The site on this target, a nickel superoxide dismutase from Actinomycetota, poses a problem of mixed chemistry. Its largely helical surface sets acidic side chains beside aromatic and aliphatic ones, so a binder must cover nonpolar groups without leaving nearby charges buried and unpaired.

Target sequence: MKLFQPKTVVLAHCDLPCGVYDPAQAKIEALSVKACMEKYAASSDADFKSRSVAIKEERSHQVKEHLWVLWTDYFKPNHFEAYPQLHTLFNDATKLAGAAGTKGTNDVAVADKLIAKIDEIAEIFWATKK

The binder is a 123-residue nanobody that starts as: EVQLVESGGGLVQPGRSLTLSCAASGFTYSLRVMGWYRQAPGKQRELVAAIEDDDTYYADSVKGRFTISRDNAKNSIYLQMNSLRPEDTALYYCAKLIGGGIPYLPTGAQLYWGQGTQVTVSS

Folding the sequences together gives this model.
């Protein structure tokens, strides 16, 4: 049988103890992205710089995956009604993570903007937890 | 616990100036989006001014007379109110938006509020 479920993201959405959500997961990866950018700028060693870019790309992808779990699984319709900005925040954070992961982008300002967006989402997350 | 404490209100004559202060404490997250609201007797609470980083917004009724500013070192915002008029008389509240940017300036439910400081403009 062929399952056509590109949107299910099946395993990230299991309801059993997978109900442990924390925006810190995305933030840790975003801080790693920033650290890679800083190390890239501080080094003159070509091999080290190349490795820093590779790690930055990997961690930028992880940011998106953690954000998408919150976006699709944690937040429910009533949350999007209460916080109408929430879809825009996730969309903006996703775009910033994509930009930070671009091979030629080592601009710390992009990482700082990404971290700020993650923090805005996190503040809403905790407000919904009470 | 989160706290917003307003100060600087008082009784002033028309045409005079007053500076309101709001000190924020206990917030884990950025204070990027904050604002001043006011409520005159018998009226609904209305947005007066808001700030997000360097971007500002002002209600038409105060534009050119009021200035919002921020001091990140003190976790504070200010409202400089010049050329005060009797219609500026109100209870002024400091507010902090829970997530989002200036375009998302809701009327209440998604804001942290202070207790308010009274401004009375009268001869």
């Amino acid at each position: 049988m062929k399952l056509f479920q590109p949107k299910t993201v099946v395993l990230a959405h299991c309801d059993l103890p997978c109900g442990v959500y924390d925006p810190a997961q995305a933030k840790i990866e975003a801080l790693s992205v920033k650290a890679c950018m800083e190390k890239y700028a501080a080094s003159s060693d070509a091999d080290f710089k190349s490795r820093s870019v590779a790690i930055k790309e990997e961690r930028s992808h992880q940011v998106k995956e953690h954000l998408w779990v919150l976006w699709t699984d944690y937040f429910k319709p009533n949350h999007f009604e209460a916080y109408p900005q929430l879809h825009t925040l996730f969309n903006d954070a996703t775009k910033l993570a994509g930009a930070a992961g671009t091979k030629g982008t080592n601009d710390v300002a992009v990482a700082d903007k990404l971290i700020a967006k993650i923090d805005e989402i996190a503040e809403i997350f905790w407000a919904t937890k009470k | 616990e989160v706290q917003l404490v307003e100060s600087g209100g008082g009784l002033v004559q028309p045409g005079r100036s007053l500076t309101l202060s709001c000190a924020a404490s206990g917030f884990t997250y950025s204070l990027r989006v904050m604002g001043w609201y006011r409520q005159a007797p018998g009226k609904q609470r209305e947005l007066v001014a808001a700030i997000e980083d360097d971007d500002t917004y002002y209600a038409d009724s105060v534009k050119g007379r009021f200035t919002i500013s921020r001091d990140n070192a003190k976790n504070s915002i200010y409202l400089q109110m010049n050329s005060l008029r009797p219609e500026d008389t109100a209870l002024y509240y400091c507010a902090k938006l829970i997530g989002g940017g200036i375009p998302y300036l809701p009327t209440g439910a998604q804001l942290y509020w202070g207790q308010g400081t009274q401004v009375t403009v009268s001869s």

Numbering runs sequentially along each chain and follows no antibody scheme. Structures and outcomes alike are computed, with every verdict coming from prediction rather than an assay. Each variant is built on and compared with the parent sequence, meaning the best design so far.

## Variant 1: I98K

Binder I98, in CDR3, lies against target Y83, E123 and I124 and makes a backbone hydrogen bond to Q85. In the computational screen, I98K is predicted to weaken binding greatly. No reliable pose emerges, and I98 stays. Lysine probably fits poorly against the nonpolar Y83 ring and I124, despite the acidic E123 nearby.

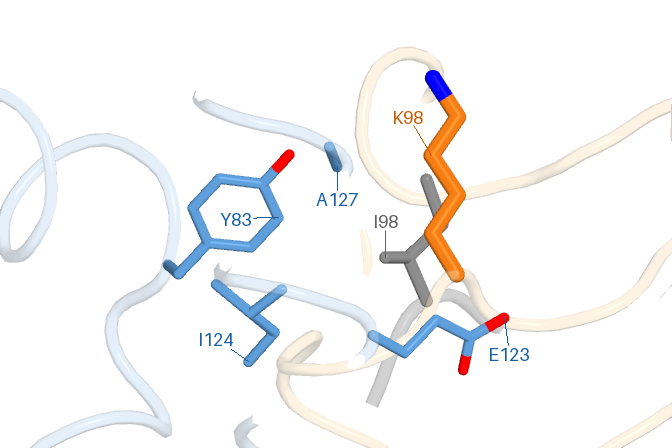
I98K laid onto the parent pose near target Y83, E123, I124 and A127, with the old side chain gray, the new one orange and target residues blue. In every panel, a dashed line is a polar contact in that particular model; the text goes by what most predictions agree on, which may be fewer bonds.

## Variant 2: Y29G, G99D, Y104R, Q110Y

Binder Y29, in CDR1, covers target D119, A122, E123 and W126 and hydrogen-bonds to W126. In CDR3, the G99 backbone bonds to target E123, Y104 has no stable contact, and Q110 meets target A82 and Y83. For this variant, the predicted affinity declines steeply. Its pose is uncertain, and the parent sequence stands. Losing the Y29 ring or placing an acid near target E123 could each be costly, but neither effect is isolated.

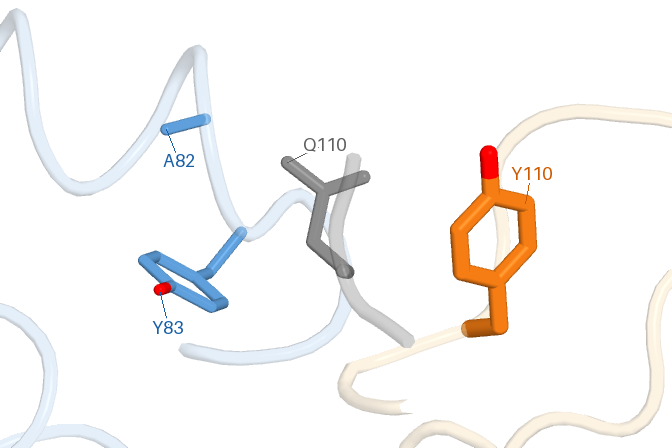
Q110Y laid onto the parent pose beside target A82 and Y83.

## Variant 3: Q110M

Binder Q110 rests on target A82 and Y83 and hydrogen-bonds to the A82 backbone. After Q110M, modelled binding deteriorates sharply. The complex cannot be placed with confidence, and the replacement is dropped. Methionine is similar in size but lacks the amide, which suggests that polarity matters here.

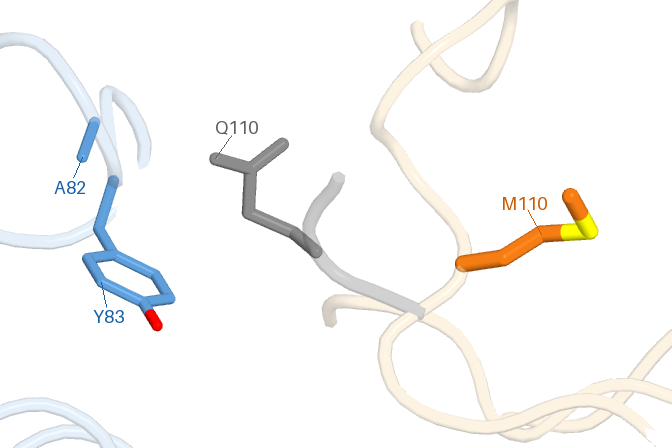
Q110M overlaid on the parent pose, with target A82 and Y83.

## Variant 4: Q110R

The same glutamine, next to target A82 and Y83, now becomes arginine. The variant's computed affinity rises above that of the parent sequence, and Q110R is carried forward. R110 keeps both neighbors and forms a hydrogen bond with A82 through the two backbones. Elsewhere, binder G99 and G100 gain backbone hydrogen bonds to target Q85 and E120, respectively, and binder Y104 settles against target P84. A long side chain with a polar tip may help seat the whole CDR3 loop.

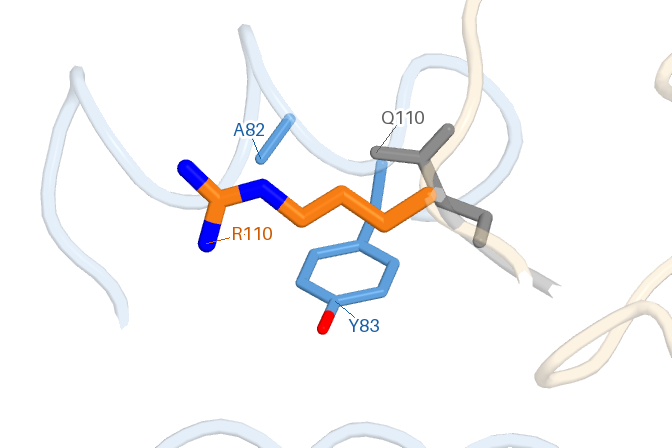
Q110R beside target A82 and Y83.

## Variant 5: L97E, I98V, A109F, R110K

Binder L97 grazes target Q85 and E123, while I98 lies against target Y83, E123, I124 and A127. Binder A109 meets target P84, and R110 meets target A82 and Y83. Together, the replacements are expected to lower affinity severely. They yield no dependable pose and are discarded. A shorter side chain at 98 or crowding at 109 may contribute, although the causes cannot be separated.

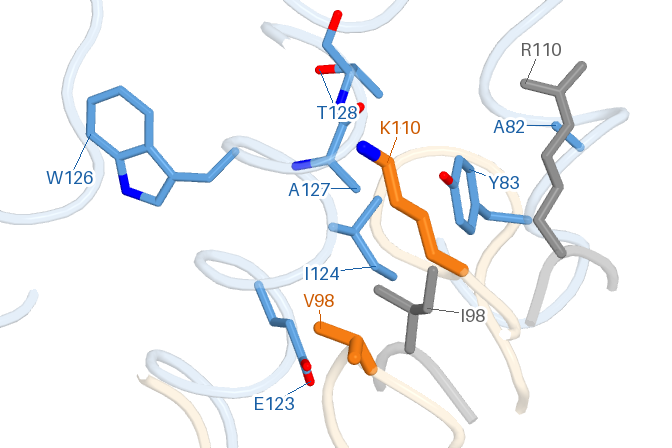
I98V and R110K laid onto the parent pose, with target A82, Y83, E123, I124 and A127 among the residues drawn.

## Variant 6: K96N

Binder K96 forms a salt bridge with target E123. The K96N variant is predicted to engage the target far less strongly than the parent sequence does. Its binding mode is unresolved, and K96 is retained. Asparagine is shorter and neutral, so the likely cause is loss of the charge pair.

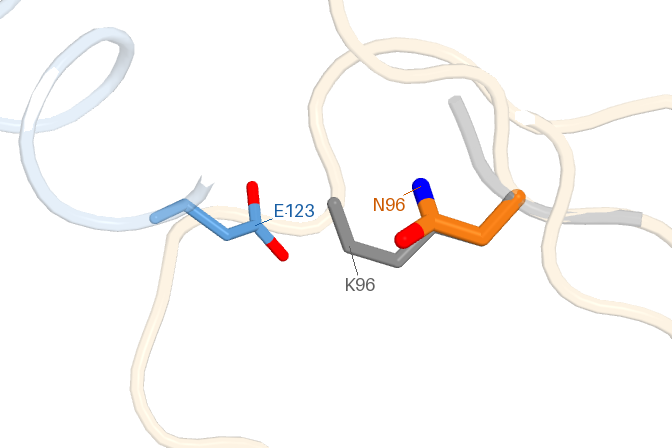
K96N overlaid on the parent pose near target E123.

## Variant 7: R32I, I98L, Y104L, R110K

Binder R32 only brushes target E120 in this parent, and Y104 contacts target P84 and Q85 and hydrogen-bonds to T88. Binder I98 and R110 both adjoin target Y83. The screen predicts much weaker binding for this combination, which is set aside. No new contacts can be assigned reliably. Leucine cannot reproduce a tyrosine's side-chain hydrogen bonding, but even the conservative I98L and R110K could share responsibility.

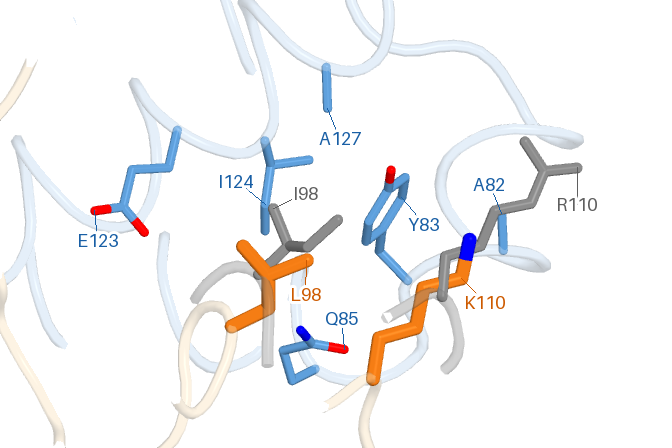
I98L and R110K with target A82, Y83, Q85, E123, I124 and A127.

## Variant 8: V33A, T107E, G108S, R110P

Binder V33 has no consistent contact, T107 and G108 skim target P84 and A82, respectively, and R110 shares a backbone hydrogen bond with target A82. For this variant, the computed affinity falls markedly. The pose is unreliable, and the parent sequence is kept. Proline lacks a backbone NH and restricts loop geometry, so it may disturb the pairing with A82, though it is not tested alone.

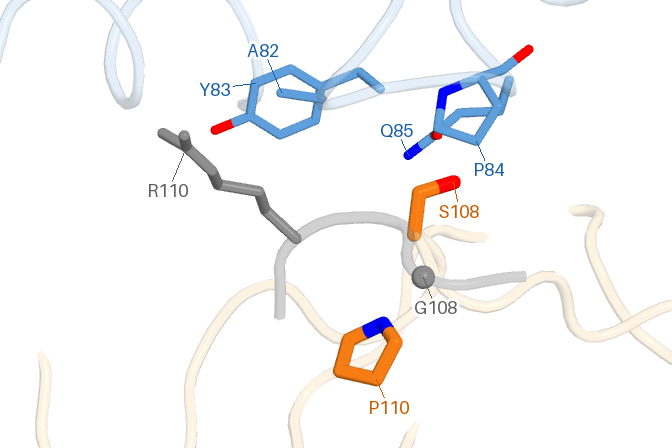
R110P and G108S laid onto the parent pose near target A82, Y83, P84 and Q85.

## Variant 9: F27L, L97V, I98V, Y112W

Binder F27, L97 and Y112 each make glancing contact with target E123, whereas I98 sits against target Y83, E123, I124 and A127. After these replacements, predicted binding deteriorates greatly. No convincing pose results, and none of them is adopted. Each keeps a largely hydrophobic side chain, which suggests that shape matters at one or more of these positions.

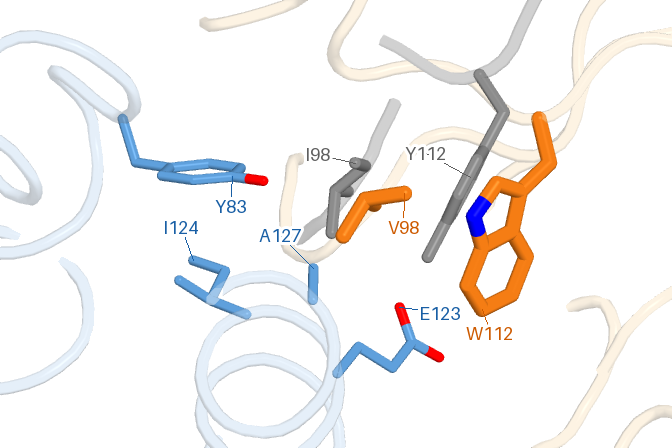
I98V and Y112W with target Y83, E123, I124 and A127.

## Variant 10: L31P, Y57K, G101L, P106G

None of these binder residues, spread across all three CDRs, touches the target consistently. The variant's predicted affinity climbs above that of the parent sequence, and all four replacements are carried forward. L101 now rests on target T88 and L89, while the other three still lack stable contacts. Binder R32 gains packing against target E120, and I98 loses its packing against target E123, I124 and A127. The added nonpolar contact at 101 is a plausible cause, but changes in loop shape may also contribute.

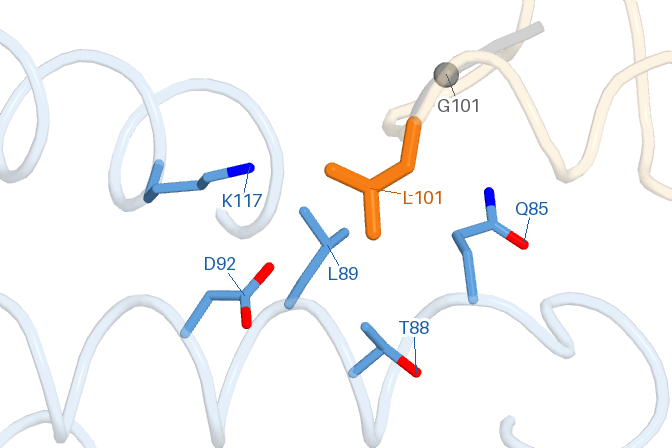
G101L with target Q85, T88, L89, D92 and K117.

## Variant 11: A109Y

Binder A109 sits against target P84. A109Y is expected to lower affinity substantially. The variant has no trustworthy pose, and alanine remains. The space beside P84 probably admits a methyl group but not an aromatic ring.

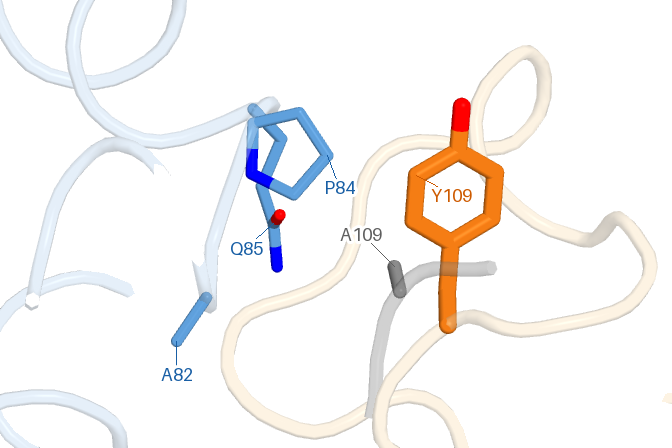
A109Y beside target A82, P84 and Q85.

## Variant 12: L101F

Binder L101 contacts target T88 and L89. The L101F variant is predicted to engage the target less strongly than the parent sequence does, so leucine is kept. F101 still reaches L89 but exchanges T88 for target K117, and binder Y104 loses its hydrogen bond to T88. The larger, flat ring appears to fit this helical surface less well than a branched chain.

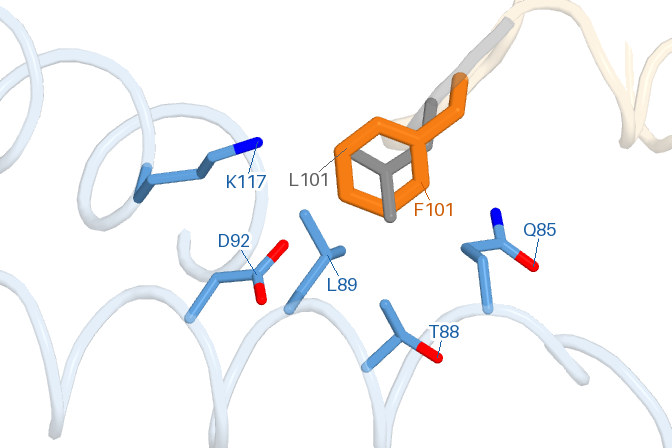
L101F with target Q85, T88, L89, D92 and K117.

## Variant 13: I98E

Binder I98 now leans on target Y83 and keeps its backbone hydrogen bond to Q85. In the screen, I98E is predicted to weaken binding drastically. The pose becomes uncertain, and the replacement is rejected. Repulsion from target E123 is possible, but lysine also fares badly here, so loss of nonpolar packing better explains both results.

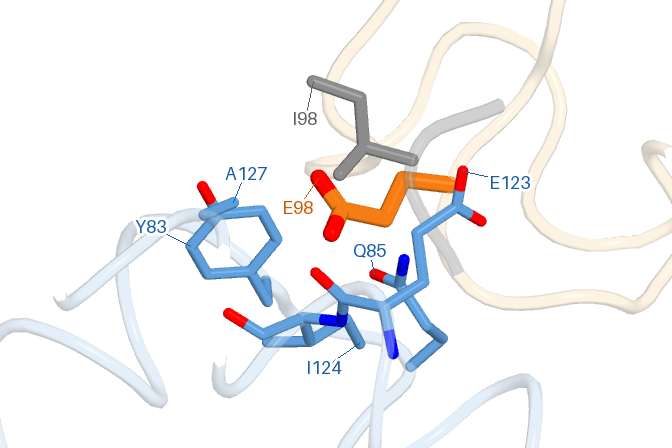
I98E laid onto the parent pose near target Y83, Q85, E123, I124 and A127.

## Variant 14: P103E

Binder P103 lies in CDR3 without a persistent target contact. For the P103E variant, the modelled affinity improves, and it becomes the parent sequence. E103 has no stable partner on the target either, so the contacts do not explain the gain. Removing proline may relax the loop.

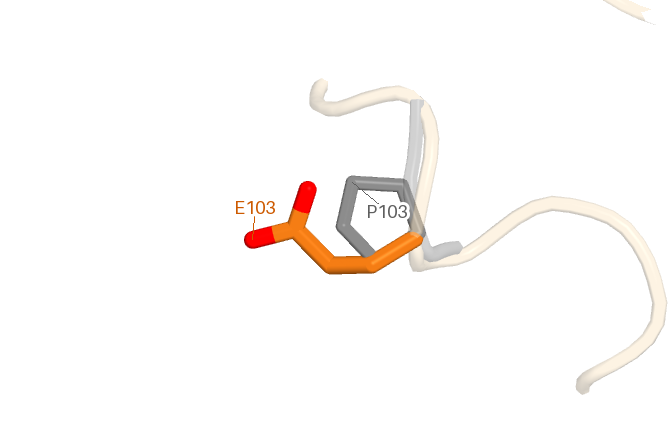
P103E, with no target residue close enough to be drawn.

## Variant 15: G100F, L101W, R110V, Y112W

The binder's G100 backbone hydrogen-bonds to target E120, and L101 covers target T88 and L89. Binder R110 adjoins target A82 and Y83, while Y112 grazes target E123 and K130. After the replacements, computed binding deteriorates severely. No clear pose is found, and the parent sequence stands. Three enlarged side chains may crowd the interface, and valine removes the polar tip at 110, but their individual effects are unknown.

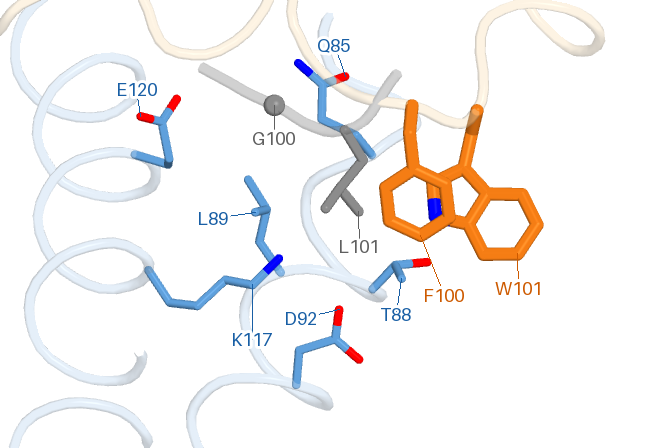
L101W and G100F overlaid on the parent pose near target Q85, T88, L89, D92, K117 and E120.

## Variant 16: A109M

Binder A109, still against target P84, becomes methionine. The variant's predicted affinity sinks far below that of the parent sequence. Its contacts cannot be established, and A109 is retained. A flexible chain fares poorly just as tyrosine does, which points to a size limit.

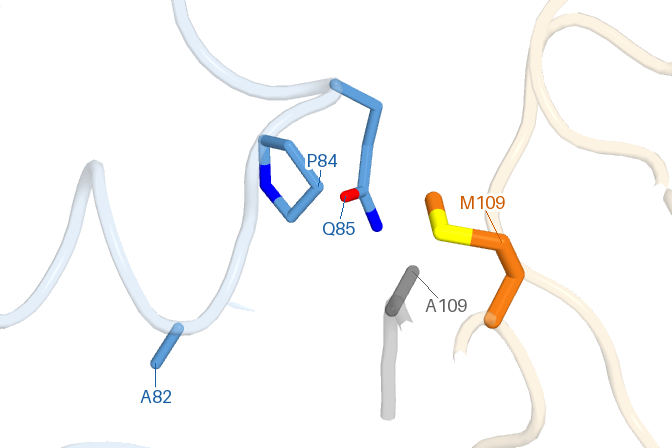
A109M laid onto the parent pose beside target A82, P84 and Q85.

## The resulting design

The best design is variant 14, which carries L31P, Y57K, G101L, P103E, P106G and Q110R. It is predicted to bind far better than the starting nanobody, with moderate confidence in the modelled interface.

Final sequence: EVQLVESGGGLVQPGRSLTLSCAASGFTYSPRVMGWYRQAPGKQRELVAAIEDDDTKYADSVKGRFTISRDNAKNSIYLQMNSLRPEDTALYYCAKLIGGLIEYLGTGARLYWGQGTQVTVSS

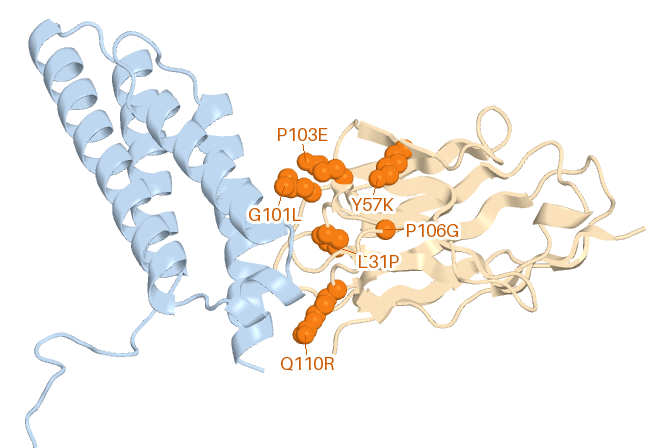
The whole final complex, with the target pale blue, the binder pale orange and side chains that differ from the start as orange spheres.

The predictions favor a binder that pairs the target's acidic helix with positive charges: K96 with target E123 and, though it is not tested alone, R32 with target E120. Binder Y29 supplies an aromatic surface against target D119, A122, E123 and W126, while G99 and G100 provide backbone hydrogen bonds to target Q85, E123 and E120. Those three binder positions are likewise changed only in combination.

Across the rest of CDR3, the predictions favor nonpolar I98 against target Y83, leucine over phenylalanine at 101 against target T88 and L89, and a small alanine at 109 against target P84. Binder Y104 adds packing and a hydrogen bond to target T88. At 110, beside target A82 and Y83, arginine is preferred to glutamine, and both to methionine. Positions without direct contact, such as 103, are also worth varying. The changes most clearly disfavored are a charge of either sign at 98, loss of the K96 salt bridge, added bulk at 109 and a nonpolar methionine at 110.